Designing a nanobody against serine acetyltransferase

The site near the end of this Vibrionaceae serine acetyltransferase sequence poses a mixed chemical problem. Greasy leucines and valines, which favor burial, sit among charged lysines and polar backbone groups, which need either water or a partner. A binder has to cover the first kind without stranding the second.

The target sequence, which may be one domain of the enzyme: MIKAIYKVINPSEQLVLFYRLYSWLYNTRITRPLSYLLYMIVRIVYSSDIHPASKIGKGLSIRHHFGIVIGKNAVIGNDVIIYNDVSIGQLNVDDSCMPVIGSNSIIYKGAVIVGNVTLPENTIISANKLVKPS

The starting binder, a 120-residue nanobody: QVQLVESGGGMVQPGGSLRLSCAASGFSLSSSSSSWVRRAPGKGPEWVSTISSRGGSKSYADSVKGRFTISRDNAKNTLYLQMNSLKPEDTALYYCATLREGDSDALIHWGQGTQVTVSS

In silico complex, binder last:
């Protein structure tokens, strides 16, 4: 009971919960407009922009809910820990390649992961590092 | 020029052994964390093993524990994967991956892969 109540009042857990809802709604053509509405509200309320078309595995843990940007079609595995102010997205406007982040990875605060980058499972990215294609 | 080159793959019968090598040039493996990842036909990438930048920590996927051993030779700047008691399920293209962290950036480098085929 105490753990369940803690999840309900924790903004980071709320953000994950709402992401799961609007991402699920995004996958059906009929409910996609509702997905976009909820997504817009959530990014205003929580100050984080997690695109409904991102593919994030189970067990996502967010440590401080704000300043997170995860772009369209980014791929994130299971049990990943993401800290505040992490950005995961495109390197260039014209490049549709998105990062792939392996399961059990930890992305510390302020890290920026962009472009055609594939990180294996159990990768740790230090705070404020810029991860880009080599 | 940074480069990772895998070698040591081939065909082997079930129960056999192979040792994969990943030779690094243009940077030092001793300051990087390194992983082996495999991709079986028609499947997505599967993590196999990771060795920490200082070599003190090694981890393995459950499917390979007790059969595979990751190691690094800093003098030769080469990462190894010793694969024993091979099974047909181990058939895959094996890649090495190395995360090199600098002062403000980090770069992930991947090799081209070496094929391992386990069949009778």

Nothing here is measured in a lab: every structure and outcome is a computer prediction. Residues are numbered sequentially along each chain, not by an antibody scheme, and all mutations are in the binder.

In the starting model, the binder's third variable loop, CDR3, does most of the work. Its backbone hydrogen-bonds to target Lys129 and Leu130, while its Leu99, Leu107 and Ile108 supply hydrophobic contacts. Each design is made from, and compared with, the best design so far.

Design 1. Given T50R/L107Q/I108L, the variant is expected to fall short of the starting design in binding the target. Binder Leu107 originally rests against target Lys132, and Ile108 against target Val117 and Leu119. The mutations make the first polar and reshape the second, while adding a long, positive side chain in CDR2 near target Glu121. The model cannot place the variant reliably, so the cause is unclear.

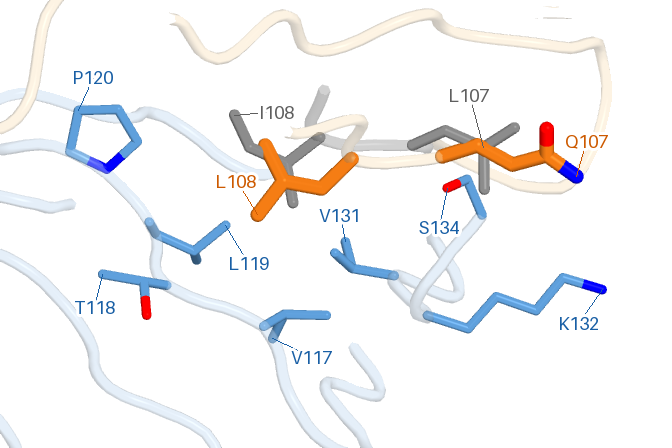
I108L and L107Q near target Val117, Leu119 and Lys132, with old side chains in gray, new ones in orange and target residues in blue. Here and below, any dashes link polar atoms that lie close in one sampled model; a bond that most other predictions lack is treated as absent in the text.

Design 2. The predicted grip of the S35N/L107E/I108L variant on the target loosens sharply. Binder Ser35, in CDR1, lies against target Pro120 before the change. Glutamate at 107 could in principle pair with target Lys132, but no dependable structure emerges to show it. I108L has now appeared in both setbacks, though never alone.

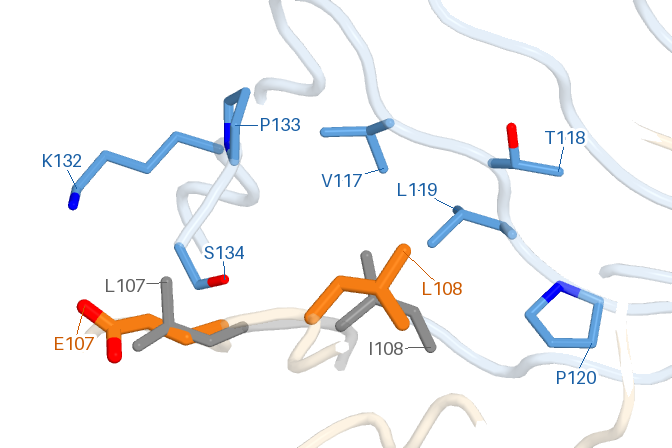
I108L and L107E beside target Val117, Leu119 and Lys132.

Design 3. The A97V/L99F/E101K variant probably binds much less strongly, according to the prediction. In the starting CDR3, Ala97 grazes target Pro120, Leu99 leans on target Ile125, and Glu101 hydrogen-bonds to target Ser126. Two side chains grow and the third reverses its charge. Crowding or repulsion from the target's lysines could be responsible, but the new arrangement is uncertain.

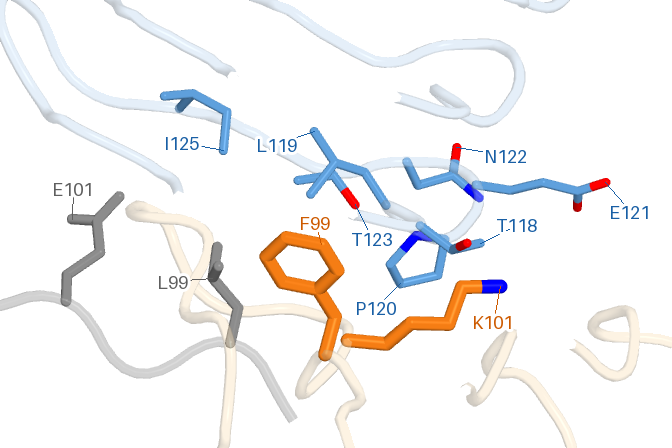
L99F and E101K with target Pro120, Thr123 and Ile125.

Design 4. Computed binding after G102H/I108R is greatly reduced. Binder Gly102 makes a backbone hydrogen bond to target Lys129, and histidine may restrict the loop shape that allows it. Arginine, meanwhile, brings a charge to where Ile108 meets the target's nonpolar Val117 and Leu119. Either change could be costly.

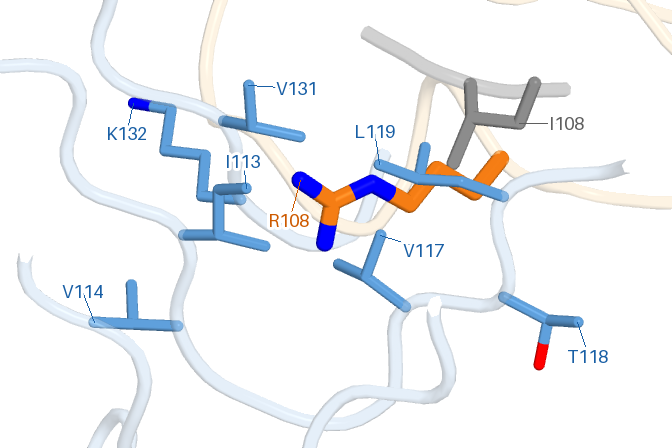
I108R overlaid on the earlier design's pose, near target Val117, Leu119 and Val131.

Design 5. In the D105L/A106L/L107Y variant, the modelled association with the target is far weaker than in the starting design. Binder Asp105 touches target Leu130, Ala106 pairs with that residue backbone to backbone, and Leu107 meets target Lys132. Such pairing needs the chains to lie close together, which a bulkier stretch of CDR3 may prevent.

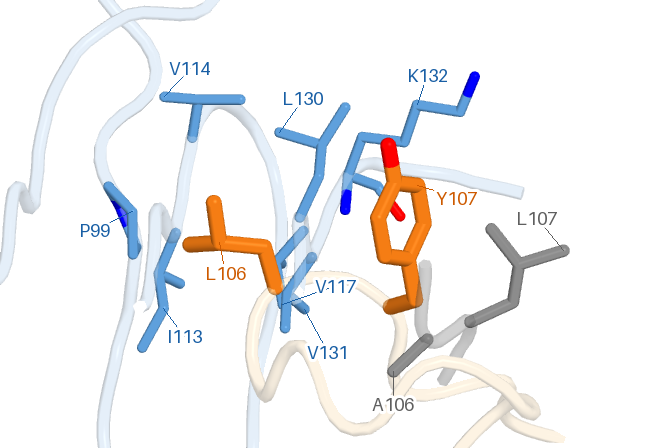
A106L and L107Y superimposed on the earlier pose, alongside target Leu130, Val131 and Lys132.

Design 6. The predicted effect of S35I/S104Y/L107W is a large drop in target engagement. Binder Ser104 also shares a backbone hydrogen bond with target Leu130. This design puts large rings there and at the contact with target Lys132, plus a branched side chain by target Pro120. Without a trustworthy model of the complex, their effects cannot be separated.

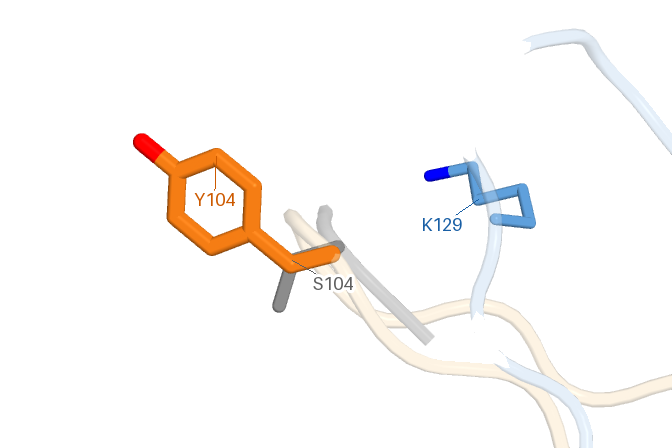
S104Y next to target Lys129.

Design 7. Given R54G/G55S/L107I, the variant is expected to surpass the starting design in binding the target. Binder Ile107 keeps the contact with target Lys132 and also reaches target Ser134. That lysine gains a salt bridge to binder Asp105 and a backbone hydrogen bond to binder Ala106, although binder Glu101 lets go of target Ser126. Isoleucine branches close to the backbone and favors extended chains, which may help the pairing lengthen. Positions 54 and 55, in CDR2, make no lasting target contact before or after, but could act indirectly. All three mutations are carried forward.

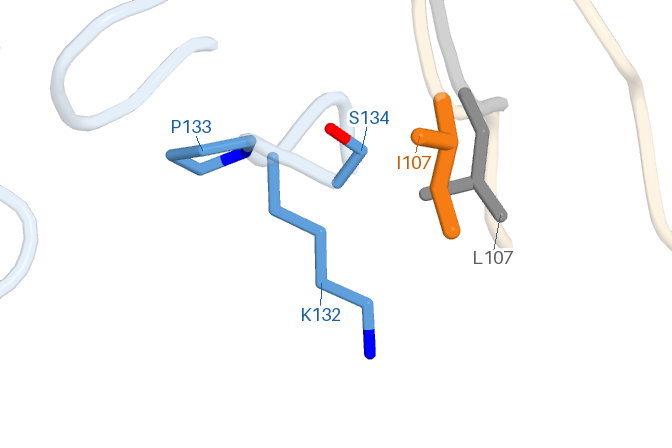
L107I with target Lys132, Pro133 and Ser134.

Design 8. The computed grip of the G102E/S104W/A106W variant is far looser than that of design 7. All three original residues are small and hold the target through their backbones, at its Lys129, Leu130 and Lys132. Larger residues have the same backbone groups, but losing glycine's flexibility and adding two tryptophans plausibly keeps those groups from lining up.

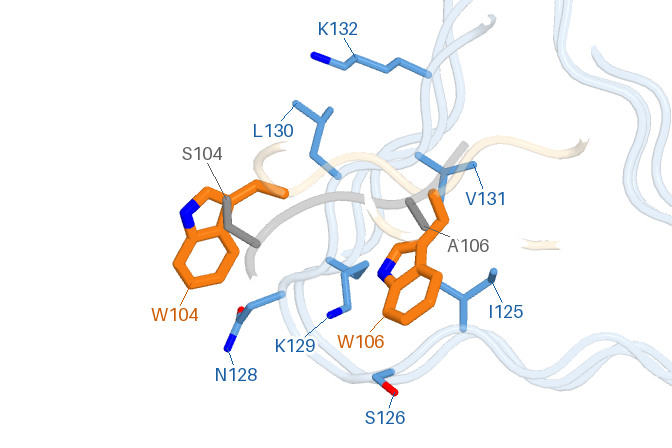
A106W and S104W laid onto the earlier pose, near target Lys129, Leu130 and Val131.

Design 9. The E101R/G102K/I107M variant is predicted to bind much less strongly. Binder Glu101 only brushes target Ile124 and Lys129, while Gly102 hydrogen-bonds to that lysine. Making both positions positive may repel it. Methionine also gives up the branched shape that sits against target Lys132 and Ser134.

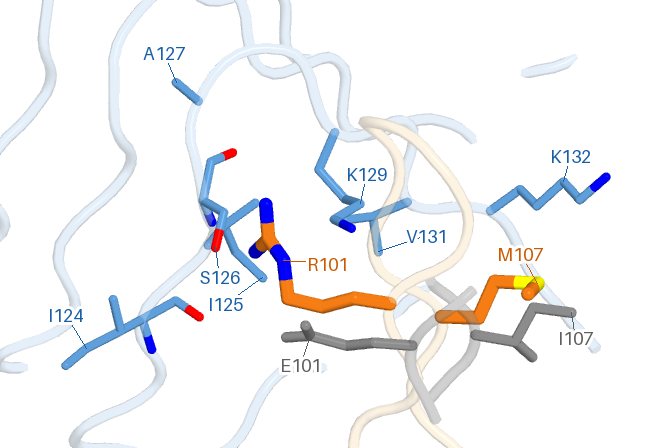
E101R and I107M overlaid on the earlier pose, with target Ile124, Lys129 and Lys132.

Design 10. Binding after S35Y/T50V/L99I is tentatively predicted to be reduced. Binder Tyr35 still lies against target Pro120, Val50 has no stable partner, and Ile99 meets target Thr123 where leucine met Ile125. Binder Glu101 recovers its hydrogen bond to target Ser126. However, binder Asp105 loses its hold on target Leu130 and Lys132, and Ala106 loses its backbone bond to that lysine. Changes elsewhere thus seem able to peel away part of CDR3, and design 7 remains the best design so far.

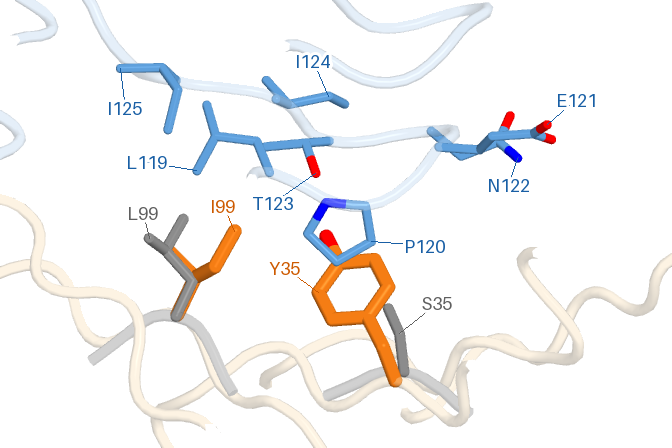
L99I and S35Y near target Pro120, Thr123 and Ile125.

Design 11. In the S104N/I108Y variant, the modelled association with the target is stronger than in the best design so far. Binder Asn104 keeps serine's backbone bond to target Leu130. Where Ile108 touched target Val117, Leu119 and Pro120, Tyr108 lies across target Asn116, Val117 and Thr118 and hydrogen-bonds to the backbone of that threonine. Its own backbone pairs with target Lys132 and Ser134. A ring tipped with a hydroxyl seems well suited to this partly polar surface, though neither mutation is tested alone.

The nanobody also shifts. Its framework residues Val37 and Pro45 reach target Thr118, and Pro45 meets target Val100 as well. In exchange, binder Trp47, Leu99 and Asp103 give up their respective interactions with target Asn122, Ile125 and Lys129. Both mutations are carried forward.

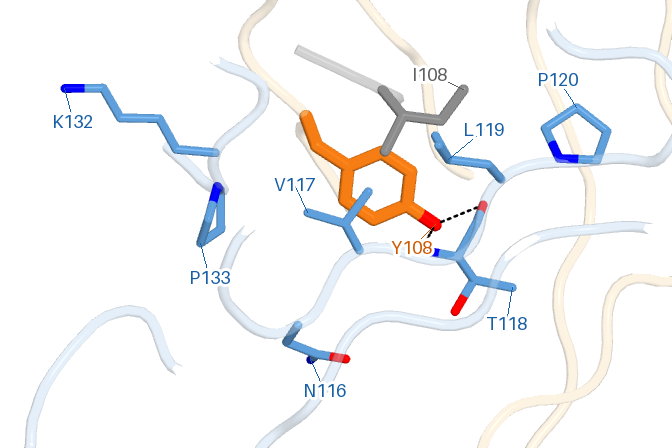
I108Y among target Asn116, Val117, Thr118 and Lys132.

Design 12. With S57E/D105E/I107D, predicted target engagement is comparable to that of design 11. Binder Glu57, in CDR2, has no consistent contact, just like the serine it replaces, and Glu105 still touches target Leu130. Asp107 stays against target Ser134 and forms a salt bridge with target Lys132, while binder Ala106 picks up target Val131. Lysine offers both a hydrocarbon stem and a charged tip, so ion pairing may stand in for packing. These mutations are not kept.

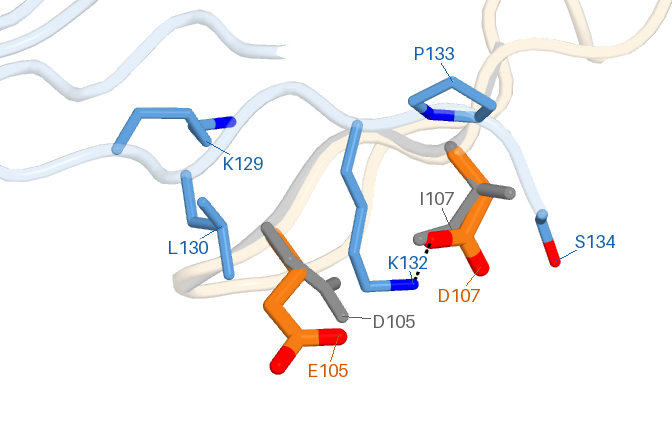
I107D and D105E beside target Leu130, Lys132 and Ser134.

Design 13. The expected grip of the N104S/D105Y variant loosens greatly. Both binder positions engage target Leu130 beforehand, 104 through its backbone and 105 by packing. Serine made that same backbone bond in earlier designs, which casts suspicion on swapping a small acid for a bulky ring. Still, Asn104 may matter more in the shifted arrangement.

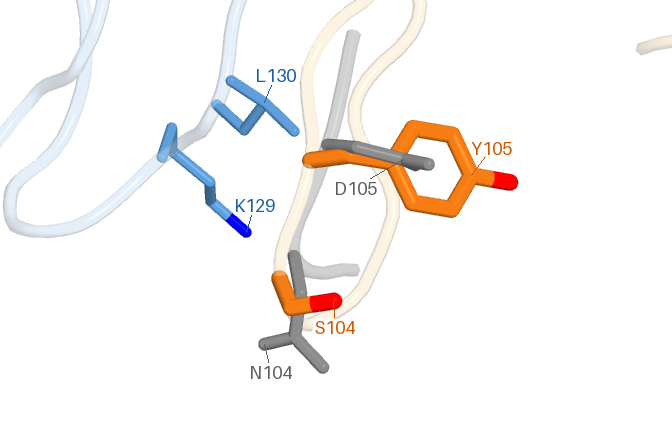
N104S and D105Y with target Lys129 and Leu130.

Design 14. The D105W/A106N/H109Q variant probably binds far less strongly, as modelled. It alters the binder's Asp105 beside target Leu130, its Ala106 paired with target Leu130 and Lys132, and its His109, which touches and hydrogen-bonds to target Ser134. Extra bulk along the paired stretch could again be the trouble, though no reliable structure confirms it.

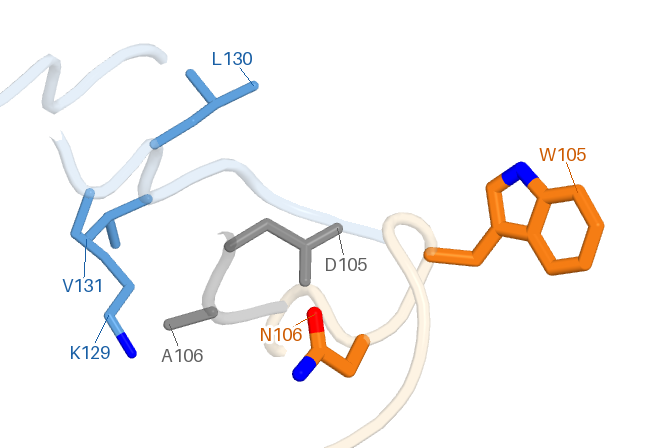
A106N and D105W superimposed on the earlier pose, by target Lys129, Leu130 and Val131.

Design 15. Predicted binding after L99F/D103I/N104S is steeply reduced. By now binder Leu99 only skims target Leu119 and Val131, and Asp103 hardly reaches target Lys129, while the backbone bond at 104 is one serine can also make. These contacts do not explain so large a loss.

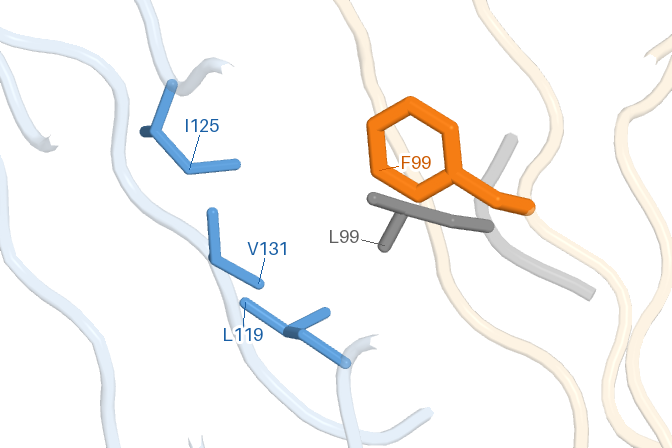
L99F laid onto the earlier pose, near target Leu119, Ile125 and Val131.

Design 16. In the T50Y/Y108N variant, the computed association with the target is much weaker than in the best design so far. Asparagine is probably too short to reproduce the reach of binder Tyr108 across target Asn116, Val117 and Thr118. Binder Thr50 now sits against target Pro120, so a ring there may also crowd the interface.

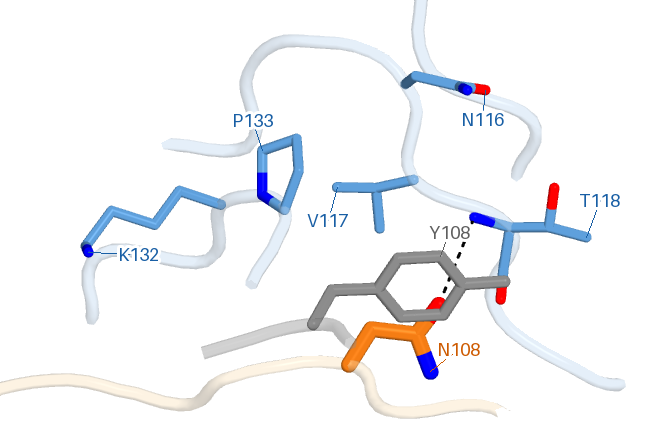
Y108N with target Asn116, Val117 and Thr118.

Design 17. Given T50W/A106N/Y108N, the variant is expected to fall far short of the best design so far in binding. It again removes the ring at 108 and puts a still larger one by target Pro120. It also enlarges binder Ala106, whose backbone bonds to target Leu130 and Lys132. Lost packing and new crowding may both contribute.

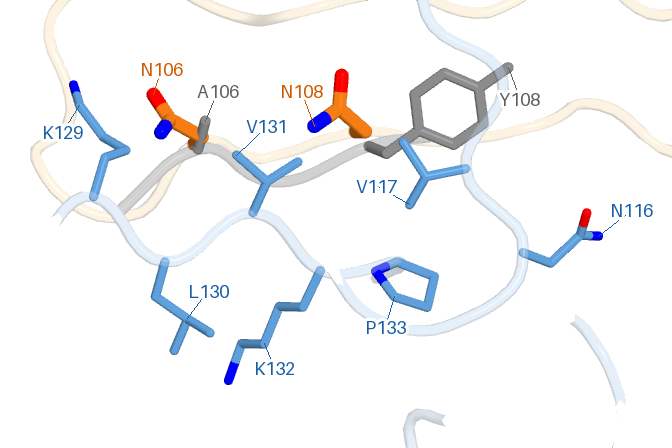
Y108N and A106N overlaid on the earlier pose, with target Val117, Leu130 and Lys132.

Design 18. The modelled effect of G102T/N104S/I107Y is a large reduction in target engagement. Threonine may stiffen CDR3 where Gly102 bonds to target Lys129, serine returns opposite target Leu130, and tyrosine replaces the compact isoleucine against target Lys132 and Ser134. The variant's placement is too uncertain to single out a cause.

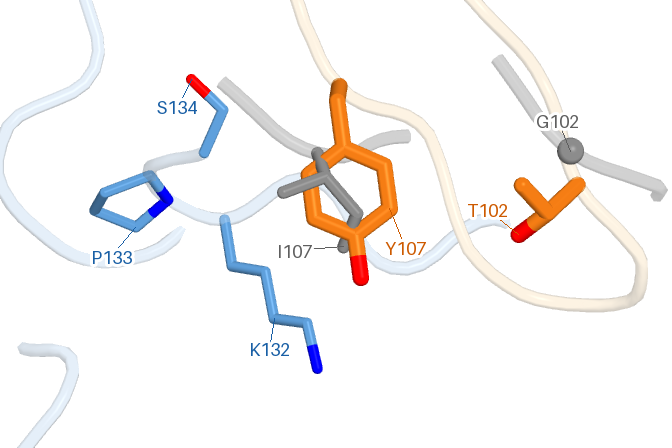
I107Y and G102T, shown with target Lys132, Pro133 and Ser134.

The best design overall is design 11, which carries R54G/G55S/S104N/L107I/I108Y and is predicted to bind far better than the start, with a confidently modelled interface.

Its sequence: QVQLVESGGGMVQPGGSLRLSCAASGFSLSSSSSSWVRRAPGKGPEWVSTISSGSGSKSYADSVKGRFTISRDNAKNTLYLQMNSLKPEDTALYYCATLREGDNDAIYHWGQGTQVTVSS

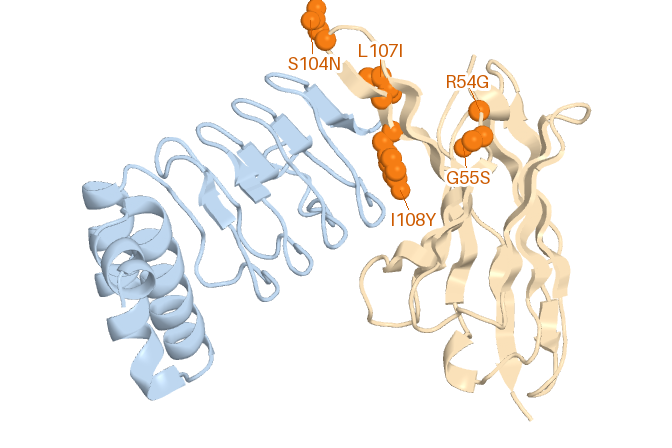
The whole final complex, with the target in pale blue, the binder in pale orange and side chains that differ from the start as orange spheres.

The predictions favor a binder whose CDR3 runs along the end of the target like an added strand. Binder positions 102, 104, 106 and 108 supply backbone hydrogen bonds to target Lys129, Leu130, Lys132 and Ser134. The favored combination has flexible glycine at 102, a small polar residue at 104, an acid at 105, compact alanine at 106 and tyrosine at 108, where it both packs and hydrogen-bonds. Position 107 can meet target Lys132 with either isoleucine or aspartate. Around this core, binder Glu101 forms a salt bridge with target Lys129, His109 holds target Ser134, and the binder's Val37, Pro45, Trp47, Thr50 and Trp110 widen the packed surface.

The predictions disfavor designs that replace the binder's Gly102, put large hydrophobic side chains at 104 to 106, make 101 positive, or put arginine or asparagine at 108. Because those mutations always come with others, these are trends and not verdicts on single residues. Together they suggest keeping the backbone pairing intact and choosing side chains that add contacts around it.